Engineer: A histidine on a helix, beside an exposed strand edge, marks this site on HypA, a bacterial hydrogenase maturation factor.

The target sequence: MHEMSIAQSILDIILQESGNHKVTRVLSVALKVGELSAVETESLRFCFEFLTKGTAAEGAQLDIERVQVTCRCQDCASDFTVKELTFSCPSCGSGKLEMLSGRELSVESFEAE

The starting minibinder, 63 residues: GEYSESEARLDDGGLLYQFALEPRPGRWRFLHVYVPPDATPEERRRAEERAERYREEFRAAAQ

The two are predicted to dock like this:
């Protein structure tokens, strides 16, 4: 499962860093997941909670932030949020866009003791 | 409070900036900035700016 593999990678990072700092329990984890990452948020949550059983991260609060697709128009330099997968500048109609966000798939932060 | 910084090269070729702060004994807060291997120069520049802001914030909080 795609989400299971992603959740395992995330957990590996958290546990390695926790071990490096002699942490015994992870309290909370914050993830950023972009709308274009092709990741189902609730599937990812289920996989993460399943994989944490028996680890220092068992029972940690998991907060998942969905990150909107944002772009900058290369013709008029306006920044905007893409709505309904419409990839054109709302100010000038240009299709020459630079993506600024929306592909995130990472651990933003975590707290531990 | 203890404070540390590190960088890790991930197996996918990406770069992970890592910041750790112990604001109270036995309590840790970790922040990450991930730079994927396919980051454009602008995406990389923005990630480095974010990492610098985290560094400044954590350094101040550790004082």
């Amino acid at each position: 499962m795609h989400e299971m593999s992603i959740a395992q990678s995330i957990l590996d990072i958290i546990l390695q860093e926790s071990g490096n700092h002699k942490v015994t329990r992870v309290l909370s984890v914050a993830l950023k997941v972009g709308e274009l990452s092709a990741v189902e948020t609730e599937s990812l949550r289920f996989c993460f909670e399943f994989l944490t059983k028996g680890t220092a991260a068992e029972g940690a609060q998991l907060d998942i932030e969905r990150v909107q697709v944002t772009c900058r128009c290369q013709d008029c330099a306006s920044d905007f949020t893409v709505k309904e997968l419409t990839f054109s500048c709302p100010s000038c109609g240009s299709g020459k866009l630079e993506m600024l966000s929306g592909r995130e798939l990472s651990v933003e932060s975590f707290e531990a003791e | 409070g203890e404070y540390s910084e590190s960088e890790a090269r991930l197996d996918d070729g990406g770069l992970l900036y890592q910041f750790a702060l112990e604001p109270r004994p036995g309590r840790w807060r970790f922040l990450h900035v991930y730079v994927p291997p396919d980051a454009t120069p602008e995406e990389r520049r923005r990630a480095e700016e974010r990492a610098e802001r985290y560094r400044e914030e954590f350094r101040a909080a550790a004082q």

Analyst: Every structure and outcome we discuss is computed, so each is a plausible estimate rather than a measurement.

Engineer: What does the binder substitution R27→F do?

Analyst: Predicted binding is about unchanged. This loop position trades a salt bridge with target E113 for packing against E111, and still touches L27. The starting design remains the parent sequence.

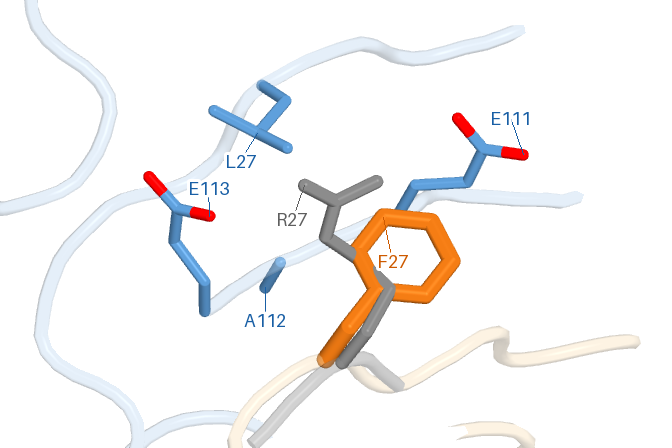
R27→F near target L27, E111 and E113, with the old side chain gray, the new one orange and target residues blue. Only one of the repeated predictions is pictured each time, with dashes for its possible hydrogen bonds; the text counts only contacts that most of the models share.

Engineer: And R27→I/W28→V/F30→I?

Analyst: Predicted affinity decreases sharply. In the parent, W28 and F30 pair the binder's third strand with target A112 and F110, while their rings cover H21 and V23. The variant cannot be placed reliably, so lost aromatic packing is only a possible cause.

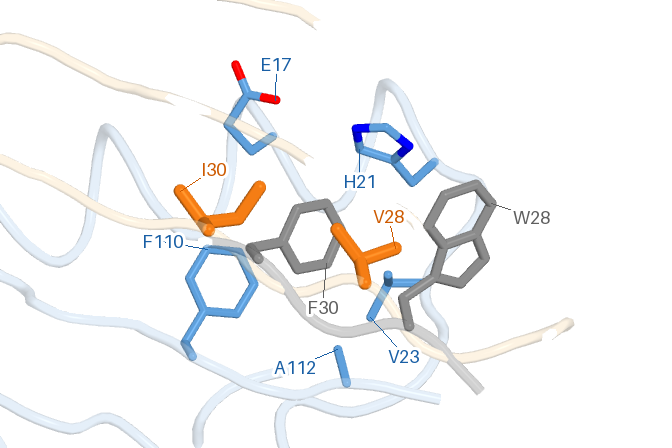
W28→V/F30→I near target E17, H21, V23, F110 and A112.

Engineer: What about H32→N?

Analyst: Predicted binding is improved, and this becomes the parent sequence. On the third strand, asparagine keeps the hydrogen bond to target E17 and the backbone pairing with E108, but stops packing against E17. A smaller polar group may fit more comfortably.

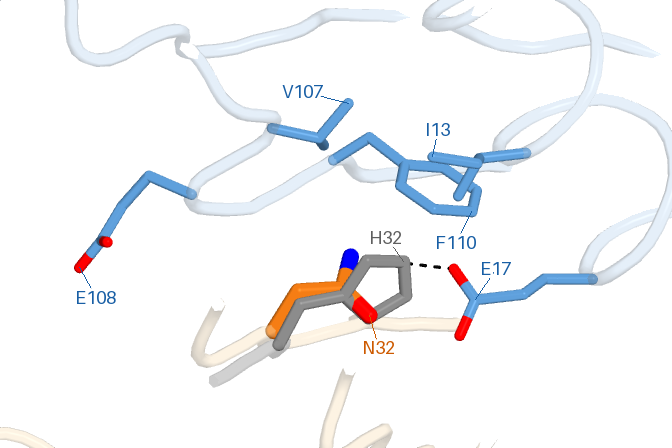
H32→N near target E17, V107 and E108.

Engineer: How does W28→Y/L31→I/Y54→F fare?

Analyst: It is expected to be a weaker binder. Y28 keeps tryptophan's contacts and adds others, while position 31 still only grazes the target. On the binder's helix, F54 lacks the hydroxyl that bonds to target E108, and binder S4 loses its bond to target H21. Those losses may outweigh the gains.

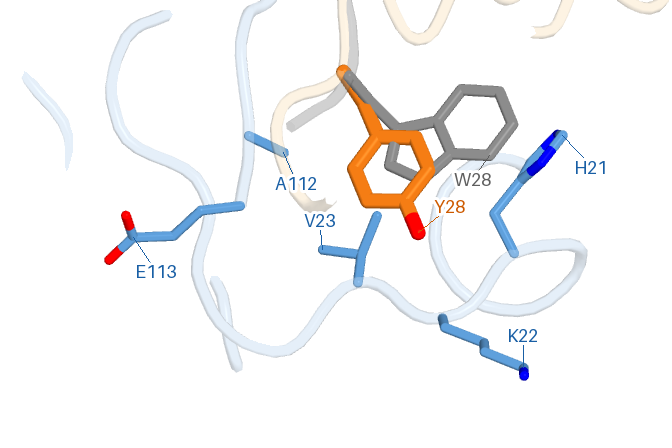
W28→Y near target H21, K22, V23 and A112.

Engineer: T40→S/R59→K?

Analyst: The predicted effect is positive, and both substitutions are kept. Loop residue 40 goes from a glancing contact to packing on target E98 and hydrogen bonding to the M99 backbone. Helix residue 59 has no lasting contact either way, though neither change is tested alone.

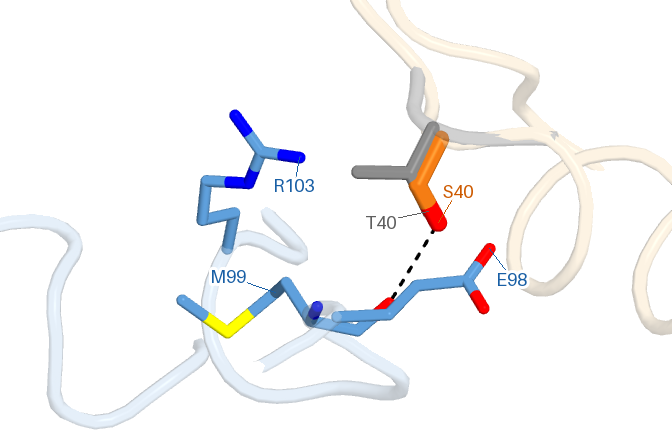
T40→S near target E98, M99 and R103.

Engineer: What happens with E7→V?

Analyst: Predicted affinity stays about level, and the parent stands. Neither side chain engages the target from this spot on the first strand.

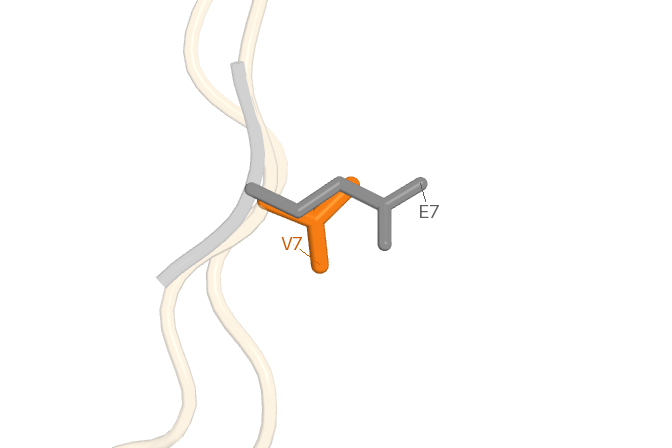
E7→V, with no target residue close enough to draw.

Engineer: And E42→A?

Analyst: The predicted effect is roughly neutral, so it is not kept. This helix residue loses a salt bridge with target R72 and packing on L100, but its backbone still bonds to E98. The glutamate side chain appears dispensable.

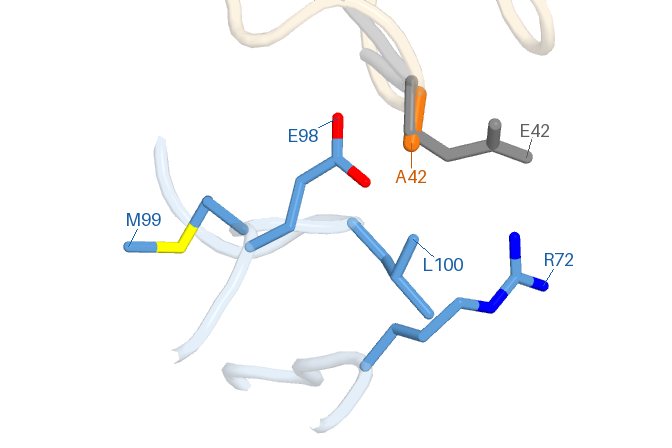
E42→A near target R72, E98 and L100.

Engineer: What about L10→F/E43→Y?

Analyst: The calculation strongly disfavors it. Strand residue 10 only brushes target I13 either way. On the helix, tyrosine keeps packing on target L100 but gives up M99 and the salt bridge with R103. The missing charge is a likely cause.

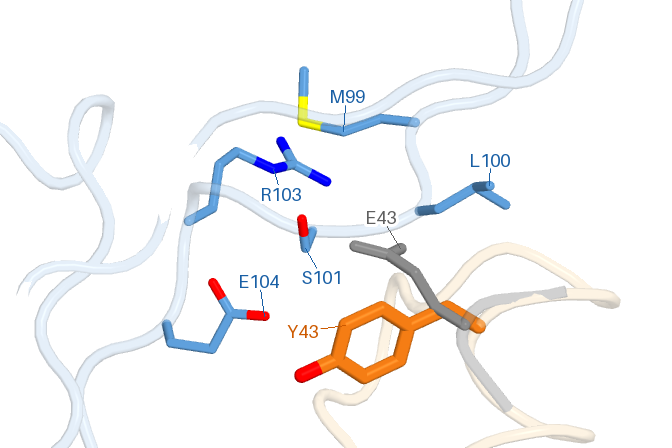
E43→Y near target M99, L100 and R103.

Engineer: R27→I/Y54→K?

Analyst: Predicted binding is greatly reduced. I27 loses the packing on target L27. K54 loses the hydrogen bond to target E108 and, despite its complementary charge, forms no stable replacement. Either loss could contribute.

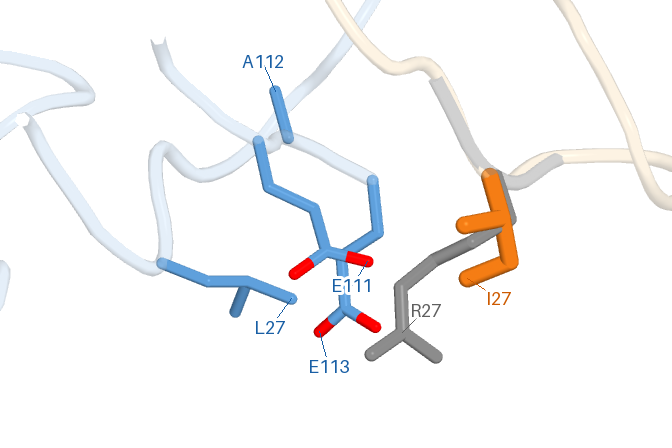
R27→I near target L27, E111 and E113.

Engineer: How about A8→E/S40→T/E42→G?

Analyst: Predicted affinity increases, making this the parent sequence. E8 just reaches target Q16. The restored T40 keeps serine's contacts, so those do not require serine. G42 retains only its backbone bond to target E98, while binder D38 and R27 gain salt bridges with target R103 and E113, respectively. Glycine may let the neighboring loop settle differently, but its share is not isolated.

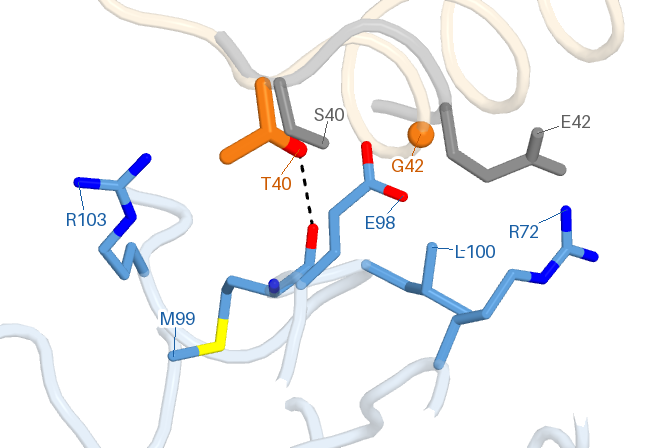
S40→T/E42→G near target R72, E98, M99 and R103.

Engineer: What does G26→F/L31→Y do?

Analyst: The predicted effect is negative. Loop residue 26 stays at the fringe, and Y31 gains packing on target S109 while binder Y34 loses its contact with S106. Added bulk or lost glycine flexibility might cost something, but the contacts do not settle it.

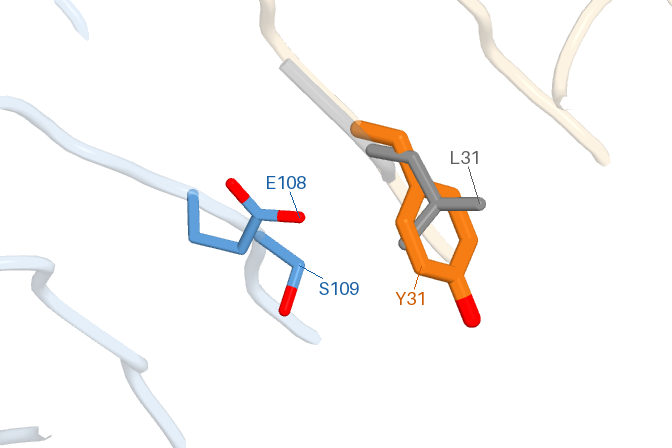
L31→Y near target E108 and S109.

Engineer: And R27→W/E43→D?

Analyst: Predicted binding is reduced. W27 exchanges target L27 and E113 for E111. D43 keeps the bridge to target R103 but no longer packs on M99 and L100, and binder D38 and T40 lose their holds. Charge without glutamate's reach may be insufficient.

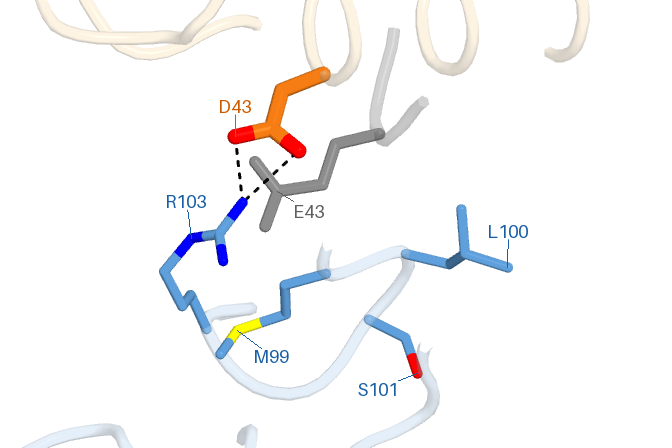
E43→D near target M99, L100 and R103.

Engineer: R27→H/R46→N?

Analyst: Predicted binding is essentially unchanged, and the parent stays. H27 replaces the salt bridge to target E113 with a hydrogen bond and packing. Helix residue 46 loses its bond to target T70 and most contact with L100. Neither arginine seems essential.

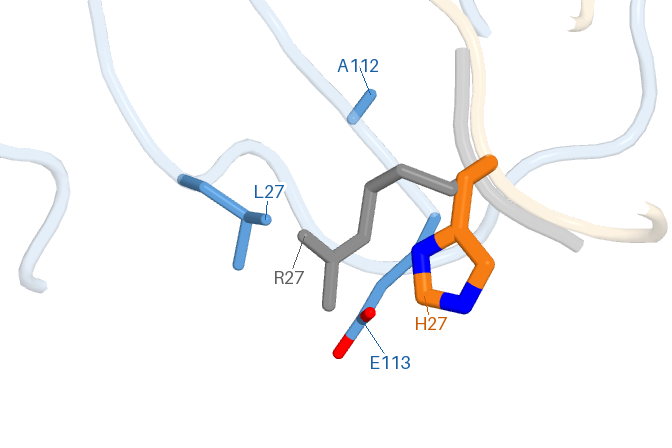
R27→H near target L27, A112 and E113.

Engineer: What about A20→N/E43→F?

Analyst: Predicted affinity decreases. Residue 20, on the second strand, still rests against target H21. F43 packs on target L100, S101 and E104, but R103 loses its bridges to binder positions 38 and 43. Packing apparently does not replace that charge pairing.

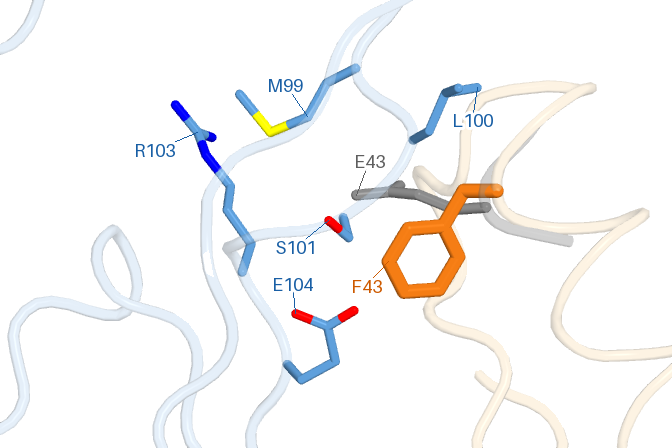
E43→F near target L100, S101, R103 and E104.

Engineer: And L16→I/E43→K?

Analyst: This is expected to be a much weaker binder. Strand residue 16 loses only a faint contact with target I13. K43 brings a positive charge near target R103, whose salt bridges disappear, as does binder T40's bond to M99. Repulsion is a reasonable inference.

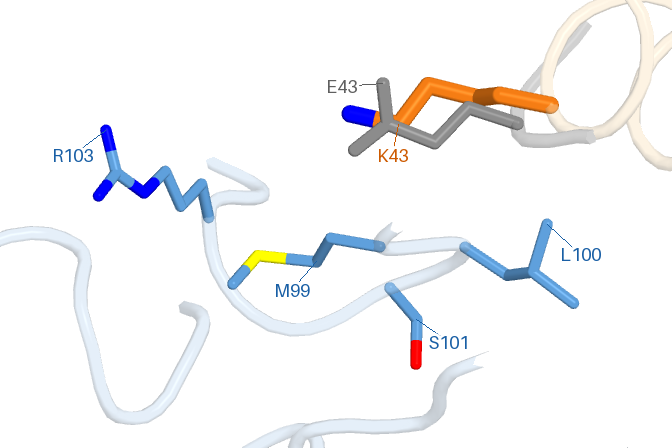
E43→K near target M99, L100 and R103.

Engineer: How does Q18→T/L31→F fare?

Analyst: It is disfavored by the calculation. On the second strand, T18 preserves the hydrogen bond and packing with target E17. F31 gains packing on target S109, while binder Y54 stops packing on E108. As with tyrosine, a ring at 31 may disturb its neighbors.

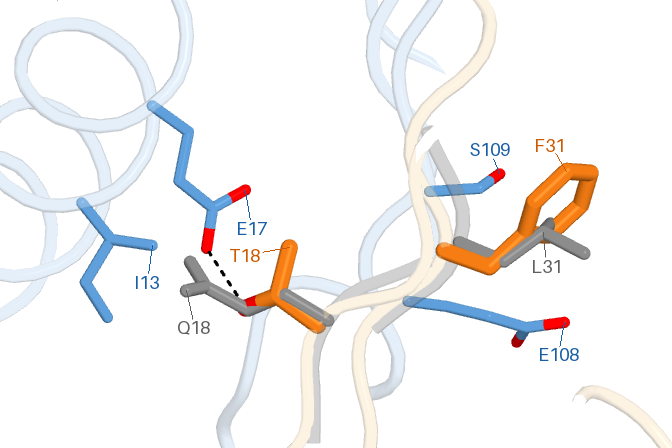
Q18→T/L31→F near target E17, E108 and S109.

Engineer: S4→T/F30→G/R50→E?

Analyst: Predicted affinity decreases steeply. On the first strand, T4 loses the hydrogen bond to target H21. G30 keeps its backbone pairing but has no ring to cover target E17, H21 and F110. Helix residue E50 bridges to target K32 but sits near the like-charged E108. The missing ring is a plausible cause, though all three may contribute.

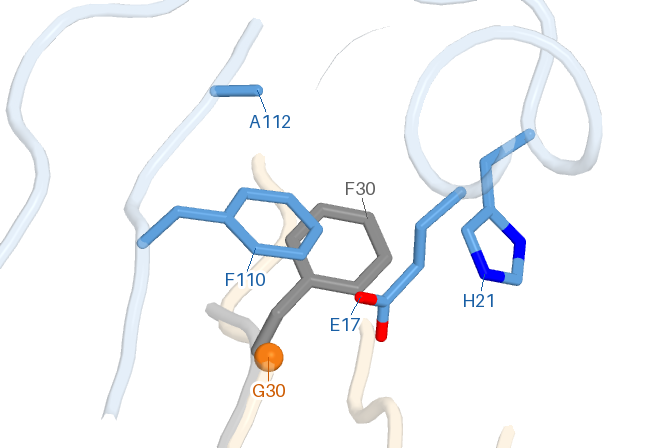
F30→G near target E17, H21 and F110.

Engineer: Which design comes out best?

Analyst: The one carrying A8→E/H32→N/E42→G/R59→K. Its predicted binding is much improved over the start, and its interface is modelled with confidence.

Its sequence: GEYSESEERLDDGGLLYQFALEPRPGRWRFLNVYVPPDATPGERRRAEERAERYREEFKAAAQ

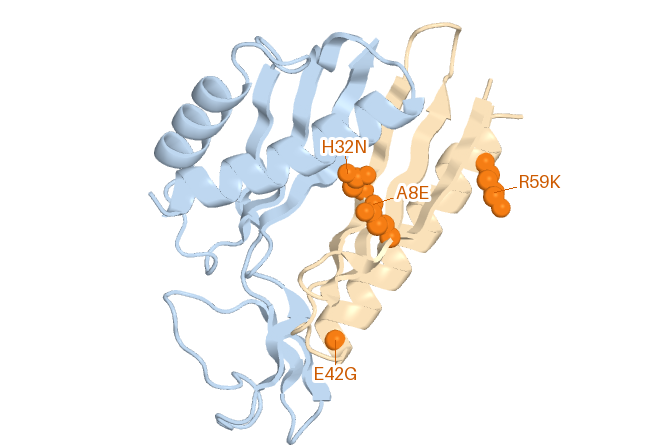
The final complex, with the target pale blue, the binder pale orange and side chains that differ from the start as orange spheres.

Engineer: So what does this target want from a binder?

Analyst: The predictions favor a binder strand paired with target E108, F110 and A112, carrying aromatics at 28 and 30 against target H21, and a compact, polar asparagine at 32. Around it, binder S4, Q18 and Y54 hydrogen bond to target H21, E17 and E108, respectively.

At the second patch, they favor glutamate at 43, long enough to pack on target M99 and L100 while joining binder D38 at target R103. A small hydroxyl residue suits 40, and 42 can contribute through its backbone alone.

Position 27 tolerates some variety. The calculation disfavors variants that replace E43 or Y54, shrink F30 or put a ring at 31, although each of those lessons comes from combined substitutions.